Scientist: The target is a nucleotidyltransferase domain-containing protein from Chloroflexota: MNNKLRKAKLDAQDTRIARRFKKKLRQRLEILSLTVFGSRARGDASPESDMDVFIEVPVLTPDVRTAISEAAWEVSLDSGVVVSTIVTTPDEIRDGPMGANPLLISIEREGVPV

The starting nanobody, numbered sequentially rather than by an antibody scheme, is: DVQLVESGGGLVNPGGSLRLSCAASGRSISTNAMGWFRQAPGKEREFVVAISWYGSTEDAVSLEGRFTISRDNAKNTVYLQINSLRPEDTAVYYCASSGGVFFSDIVYGTGKLYWGQGTLVTVSS

This is the structural model for those sequences.
């Protein structure tokens, strides 16, 4: 078990992008958790890499999906970095196929919470 | 939303063991990351151990594996097993819940955390 905090710090620009995204989302909806994963979280991204973001919300409705898509689009345009999202709920993790998704283990190990 | 109540604290001899409980009410915690923190007199609150929704755990390196978290979803309760108690373990121990599933939200303190009132552990000298 690794008791050190993960090597889990985004660079300053990626931190700014992720925090802006979270701020835009929180203006319209409740966010339980927002975590950057993938190459930018591992530190091996190129400038052209997507920012992969895992989002947990209490309830996932069409309006919530739309709000997330719109915020991701706006931040992508503004920053020049494509924000790519996966959105789920605690219920989907407990009761649905998302709970068996090996991606969750990778995010637990390598993700940077924002 | 969720209310957390710690119990099981008390006076313990050095080298002893103690199990703390954190009972949750108001909602199920079965898909939440949960954790334990402690605050010694005159010190800042520090991370002890956390558990994710699927049972993965992380503990503070300085505690040398003496602290183990576990979860009993049927009782909506998490536990802290403390072994080989030392006088420096004297502190108020707090249970915390994240709104999400990853214990990294506990470790980094991101998002909203829900806290219990604490339970005092005193290790005699």
């Amino acid at each position: 078990m690794n008791n050190k905090l993960r090597k889990a710090k985004l660079d300053a620009q990626d931190t700014r992008i992720a925090r802006r995204f979270k701020k835009k989302l929180r203006q319209r909806l409740e966010i339980l958790s927002l975590t950057v994963f993938g190459s930018r979280a591992r530190g091996d991204a190129s400038p052209e890499s997507d920012m992969d973001v895992f989002i947990e919300v209490p309830v996932l409705t069409p309006d919530v999906r739309t709000a997330i898509s719109e915020a991701a689009w706006e931040v992508s345009l503004d920053s020049g970095v494509v924000v790519s999202t996966i959105v789920t709920t605690p219920d989907e993790i407990r009761d649905g196929p998302m709970g068996a998704n090996p991606l969750l283990i990778s995010i637990e190990r390598e993700g940077v919470p924002v | 939303d969720v209310q957390l109540v710690e119990s099981g604290g008390g006076l313990v001899n050095p080298g002893g063991s103690l199990r703390l409980s954190c009972a949750a009410s108001g909602r199920s915690i079965s898909t939440n990351a949960m954790g334990w923190f402690r605050q010694a007199p005159g010190k800042e609150r520090e991370f002890v151990v956390a558990i994710s929704w699927y049972g993965s755990t992380e503990d503070a390196v300085s505690l040398e594996g003496r602290f183990t978290i576990s979860r009993d979803n049927a009782k909506n309760t998490v536990y802290l097993q403390i072994n080989s108690l030392r006088p420096e373990d004297t502190a108020v121990y707090y249970c915390a819940s994240s709104g999400g599933v990853f214990f990294s939200d506990i470790v980094y303190g991101t998002g909203k955390l829900y806290w219990g009132q604490g339970t005092l552990v005193t290790v005699s000298s």

Colleague: All structures and effects on binding here are computed predictions, not measurements.

Scientist: What does p.Phe102Asn in the binder's CDR3 do?

Colleague: The variant is predicted to bind far more weakly. Phe102 packs against the target's Phe54, Leu104, Ile107 and Glu108, whereas asparagine yields no reliable pose. A small polar amide probably cannot fill that largely hydrophobic site.

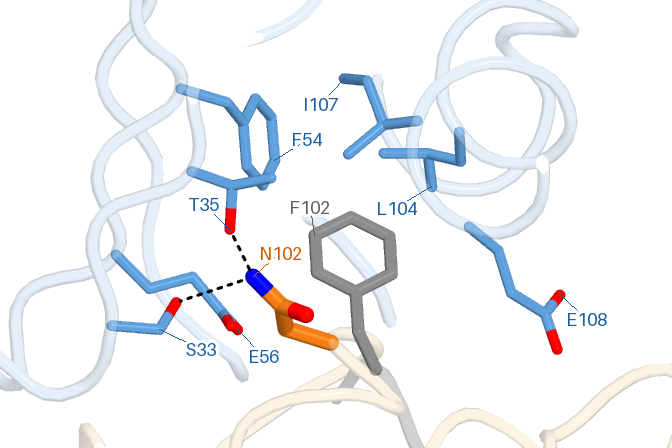
The p.Phe102Asn swap near target Phe54, Leu104, Ile107 and Glu108, with the old side chain gray, the new one orange and target residues blue. Each close-up shows one of several predicted models, with close polar atoms joined by dashes; the text counts only contacts that most of the models share.

Scientist: What about p.Ser52Thr in CDR2 with p.Phe103Tyr in CDR3?

Colleague: Predicted affinity is much lower. Ser52 only grazes the target's Glu108, while Phe103 packs against it and makes a backbone hydrogen bond to it. The variant's placement is uncertain, and we cannot separate the added methyl's effect from the added hydroxyl's.

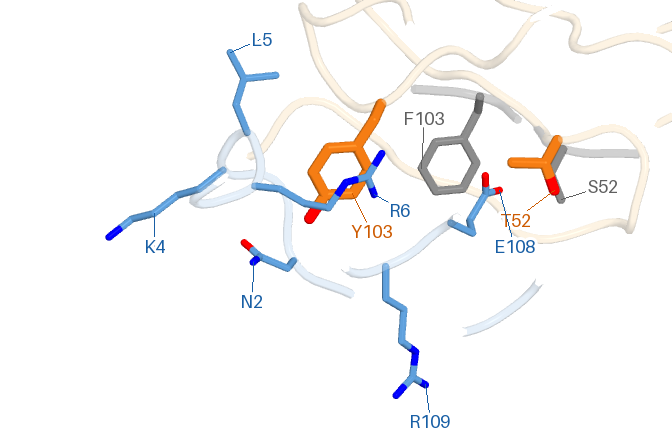
The p.Ser52Thr and p.Phe103Tyr variant laid onto the earlier pose, near target Leu5, Arg6, Glu108 and Arg109.

Scientist: And p.Trp53Arg in CDR2?

Colleague: It is expected to be a weaker binder. Trp53 lies against the target's Ile93, Gly99 and Leu104, and the arginine variant has no dependable pose. In this design, losing a broad ring on a nonpolar patch seems costly.

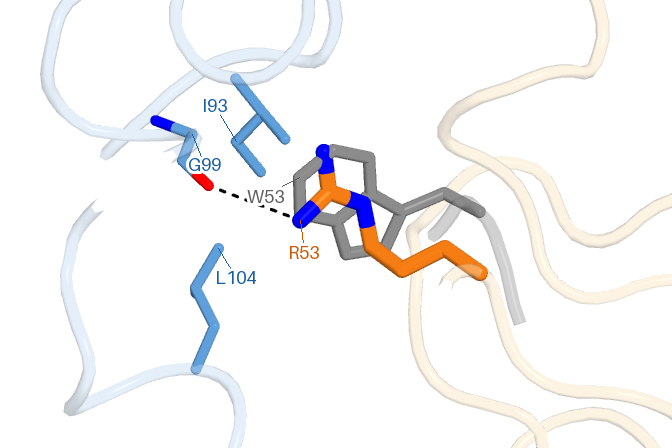
The p.Trp53Arg swap beside target Ile93, Gly99 and Leu104.

Scientist: How does p.Ser52Asn fare?

Colleague: It is predicted to bind more tightly and becomes the incumbent, the design to beat. Where serine hardly reaches the target's Glu108, asparagine hydrogen-bonds to it, and the binder's Ser104 gains a hydrogen bond there too. The longer amide plausibly suits that carboxylate.

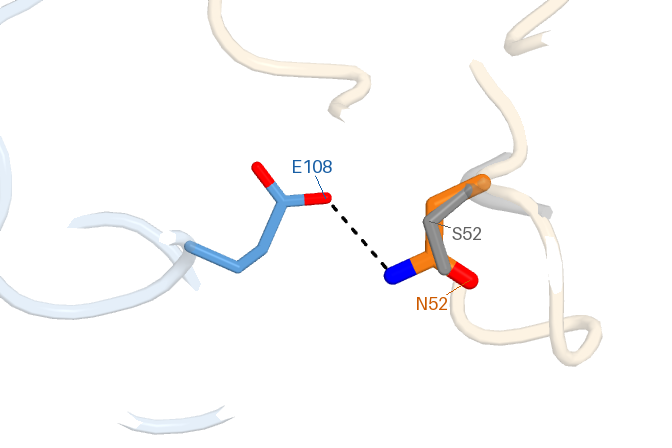
The p.Ser52Asn swap beside target Glu108.

Scientist: With Asn52 in place, what does p.Phe102Asn do?

Colleague: Predicted affinity falls far below the incumbent's. The ring here contacts the target's Phe54, Glu56, Leu104, Ile107 and Glu108, and without it no convincing pose emerges. The added hydrogen bonds apparently cannot replace that packing.

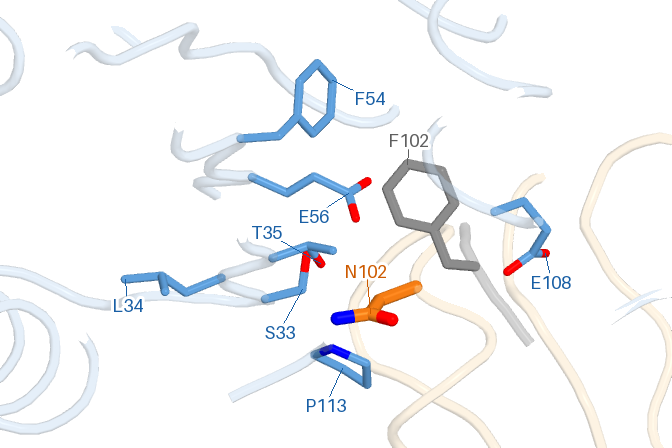
The p.Phe102Asn variant laid onto the earlier pose, near target Phe54, Glu56 and Glu108.

Scientist: What happens with p.Gly99Val in the binder's CDR3?

Colleague: Expect a much weaker binder. The glycine just brushes the target's Leu32 and Pro90, and valine leaves the pose unresolved. Such light contacts don't explain it, though the loop may need glycine's small size or backbone freedom.

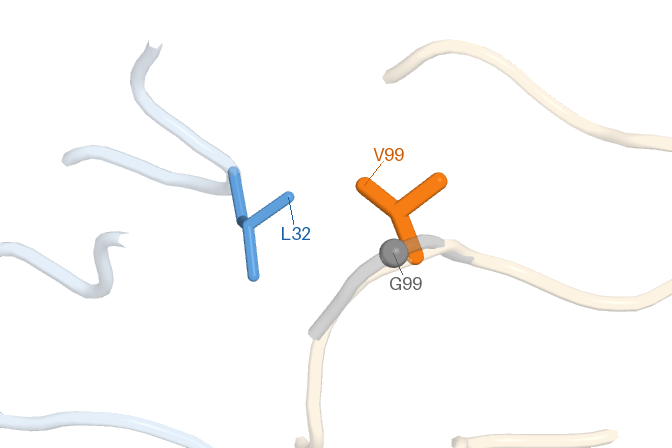
The binder's p.Gly99Val swap near target Leu32.

Scientist: And p.Ser30Asp in CDR1?

Colleague: Predicted affinity is higher, making this the new incumbent. Serine scarcely meets the target's Arg94, but aspartate packs against it and forms a salt bridge. Pairing opposite charges is the likely benefit.

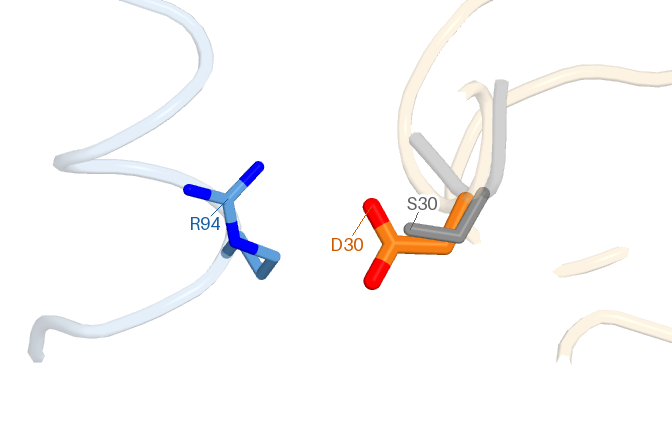
The p.Ser30Asp swap beside target Arg94.

Scientist: How does p.Phe102Asn behave alongside Asn52 and Asp30?

Colleague: Again, it is predicted to bind far more weakly. The ring's packing on target Phe54, Leu104, Ile107 and Glu108 gives way to an uncertain pose, so the salt bridge doesn't seem to compensate either.

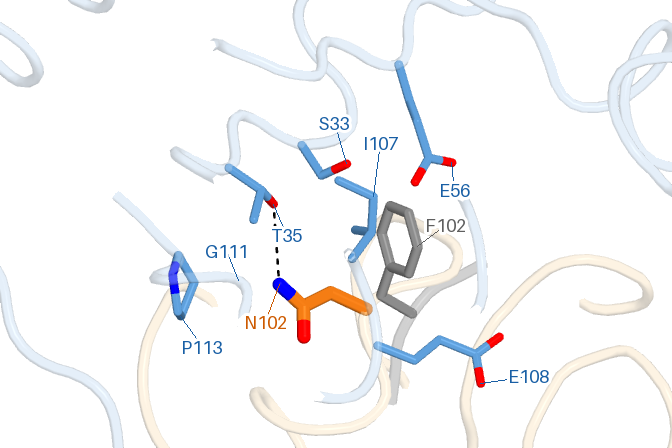
The p.Phe102Asn swap near target Glu56, Ile107 and Glu108.

Scientist: What about p.Phe103His?

Colleague: This is expected to be a far weaker binder. Phe103 packs on the target's Glu108 and bonds to it through the backbone; histidine gives no trustworthy pose. Since the tyrosine-containing variant also loses its pose, a more polar ring may be unwelcome, though that variant carries another swap.

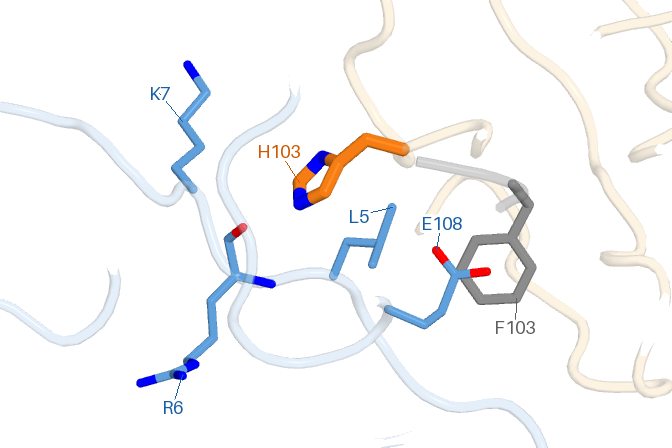
The p.Phe103His variant laid onto the earlier pose, near target Leu5, Arg6, Lys7 and Glu108.

Scientist: Suppose we combine p.Glu58Gly in CDR2 with p.Val107Ala in CDR3?

Colleague: Predicted affinity is about the same, so the incumbent stays. Glu58 packs on the target's Lys4 and Leu5 and hydrogen-bonds to the Leu5 backbone, while Val107 also rests on Leu5. Both smaller replacements only skim Leu5, and the binder's Tyr108 picks up target Lys7. The lost contacts may be dispensable, or offset by that gain.

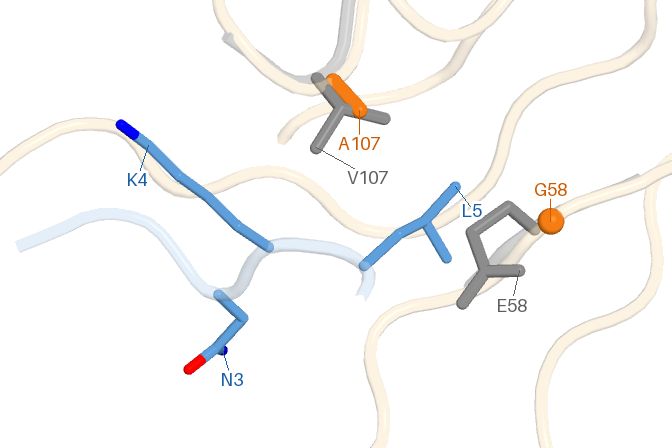
The p.Glu58Gly and p.Val107Ala swaps near target Asn3, Lys4 and Leu5.

Scientist: And p.Thr110Phe in CDR3?

Colleague: The prediction is for much weaker binding. Threonine packs on the target's Pro113 and Val114, but phenylalanine keeps only Pro113. The binder's Tyr108 shifts from Pro113 to target Leu5, and its Thr31 gains target Ile93. The bulky ring perhaps disturbs how the loop sits.

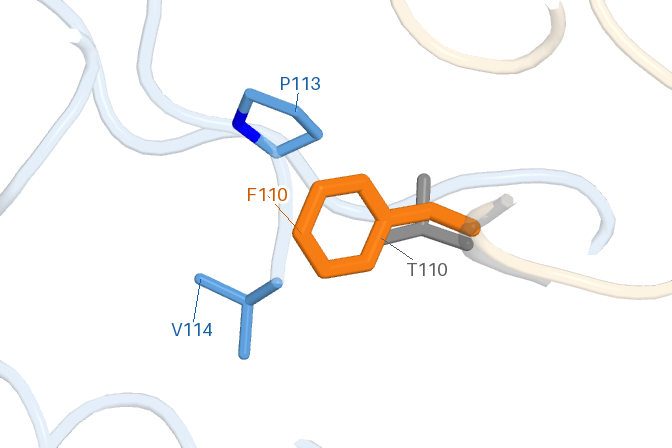
The p.Thr110Phe swap beside target Pro113 and Val114.

Scientist: What comes of p.Trp53Arg together with p.Ser104Arg in CDR3?

Colleague: The pair is predicted to bind far more tightly and becomes the incumbent. Position 53 trades packing on target Ile93, Leu104 and Ile105 for a hydrogen bond to the target's Gly99 backbone. Ser104 hydrogen-bonds to target Glu108 and packs on Pro113; Arg104 keeps Pro113, adds Leu5 and bonds to the backbones of Glu108 and Arg109. Elsewhere, the binder's Lys112 gains packing on target Leu32, while its Asp30 and Val107 lose some.

Scientist: Which swap is responsible?

Colleague: Neither is isolated on this background. Arg53 alone lowers predicted affinity earlier, which makes Arg104 a plausible contributor: its long chain can pack while its tip donates hydrogen bonds. The two could also cooperate.

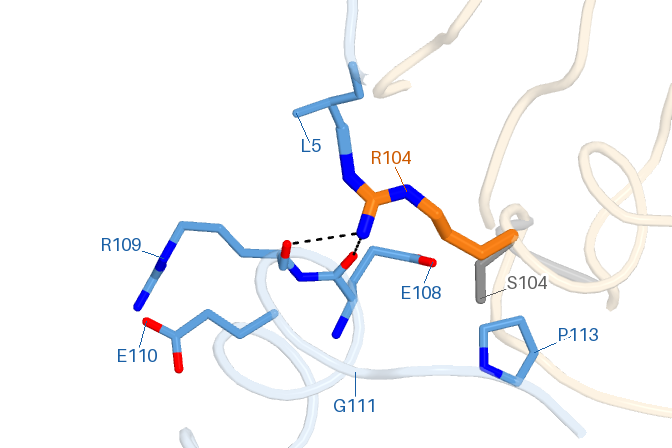
The p.Ser104Arg swap near target Leu5, Glu108, Arg109 and Pro113.

Scientist: How about p.Phe102Ile?

Colleague: Predicted affinity drops steeply. Isoleucine keeps the target's Phe54 but loses Leu104, Ile107 and Glu108. The binder's Phe103 stops packing on Glu108 too, and moving binder Asp105 away from the like-charged target Glu56 doesn't make up for it. Hydrophobicity alone seems insufficient without the ring's reach and shape.

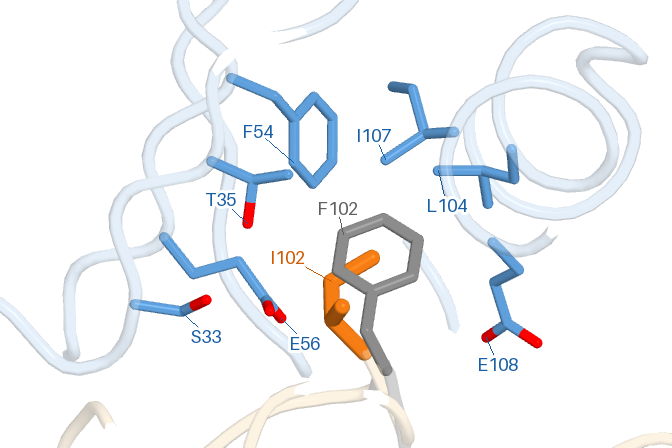
The p.Phe102Ile swap near target Phe54, Leu104, Ile107 and Glu108.

Scientist: And p.Arg53Phe with p.Gly111Asn in CDR3?

Colleague: Binding is predicted to be essentially unchanged, and the incumbent holds. Phe53 replaces the bond to target Gly99 with packing on Ile93, Gly99 and Leu104. Gly111 lightly touches target Lys22, Leu32 and Val114, whereas Asn111 hydrogen-bonds to Lys22. The binder's Asp30, Tyr54 and Val101 gain packing, but its Thr110 leaves target Pro113 and its Lys112 loses both packing and a backbone bond with Leu32. Gains and losses may cancel.

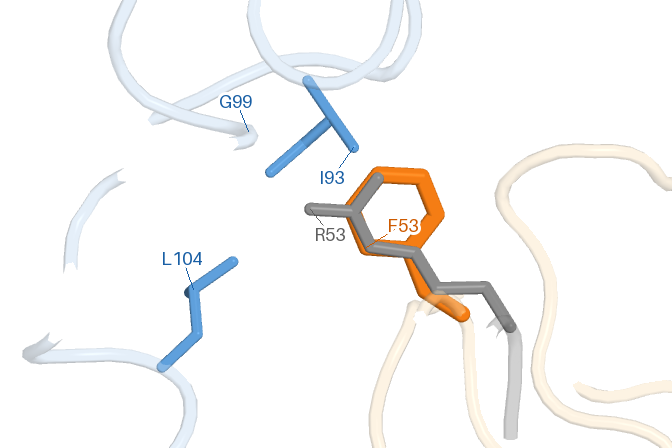
The p.Arg53Phe swap beside target Ile93, Gly99 and Leu104.

Scientist: What does p.Arg104Gly do?

Colleague: It should be a far weaker binder, according to the prediction. Glycine removes the side chain that spans target Leu5, Pro113 and the Glu108 and Arg109 backbones, and no reliable pose remains. That supports a substantial role for Arg104, although serine supports a pose in earlier designs, so glycine's flexibility may also hurt.

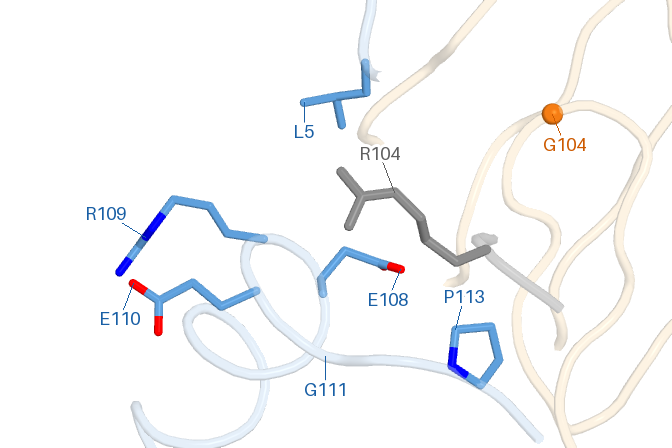
The p.Arg104Gly variant laid onto the earlier pose, near target Leu5, Glu108, Arg109 and Pro113.

Scientist: And p.Arg53Met?

Colleague: Predicted affinity is much the same, so the incumbent remains. Methionine exchanges the bond to target Gly99 for packing on Ile93. The binder's Tyr54 gains target Leu104, and its Arg104 adds a backbone hydrogen bond to target Glu108. With Arg104 present, position 53 appears tolerant.

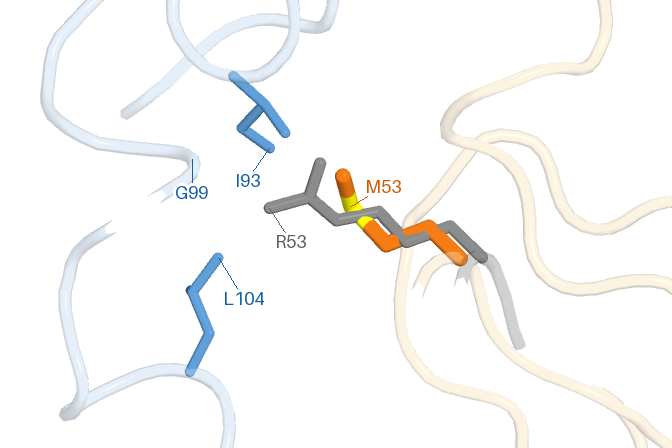
The p.Arg53Met swap beside target Ile93, Gly99 and Leu104.

Scientist: Which design comes out best overall?

Colleague: The one carrying p.Ser30Asp, p.Ser52Asn, p.Trp53Arg and p.Ser104Arg. It is predicted to bind far more tightly than the starting nanobody, with a confidently modelled interface.

Its sequence is: DVQLVESGGGLVNPGGSLRLSCAASGRSIDTNAMGWFRQAPGKEREFVVAINRYGSTEDAVSLEGRFTISRDNAKNTVYLQINSLRPEDTAVYYCASSGGVFFRDIVYGTGKLYWGQGTLVTVSS

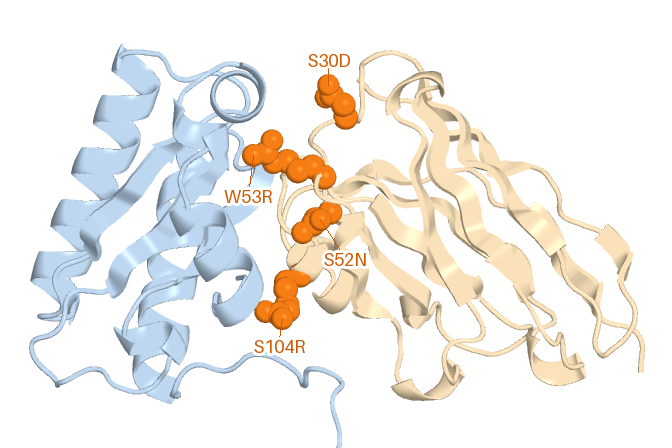
The final complex, with the target pale blue, the binder pale orange and side chains that differ from the start as orange spheres.

Scientist: So what does this target want from a binder?

Colleague: The predictions favor a CDR3 anchored by Phe102 against target Phe54, Leu104 and Ile107, with Phe103 on target Glu108. They favor a long hydrogen-bond donor, arginine, at binder position 104, reaching the target's Glu108 and Arg109 backbones and Pro113. Around that core, they prefer an amide at binder position 52 for target Glu108 and an acid at 30 for target Arg94.

With Arg104 present, binder position 53 accepts arginine or methionine, and phenylalanine at least alongside Asn111. In the binder, the predictions argue against asparagine or isoleucine at 102, histidine at 103, glycine at 104, and added bulk at Gly99 or Thr110.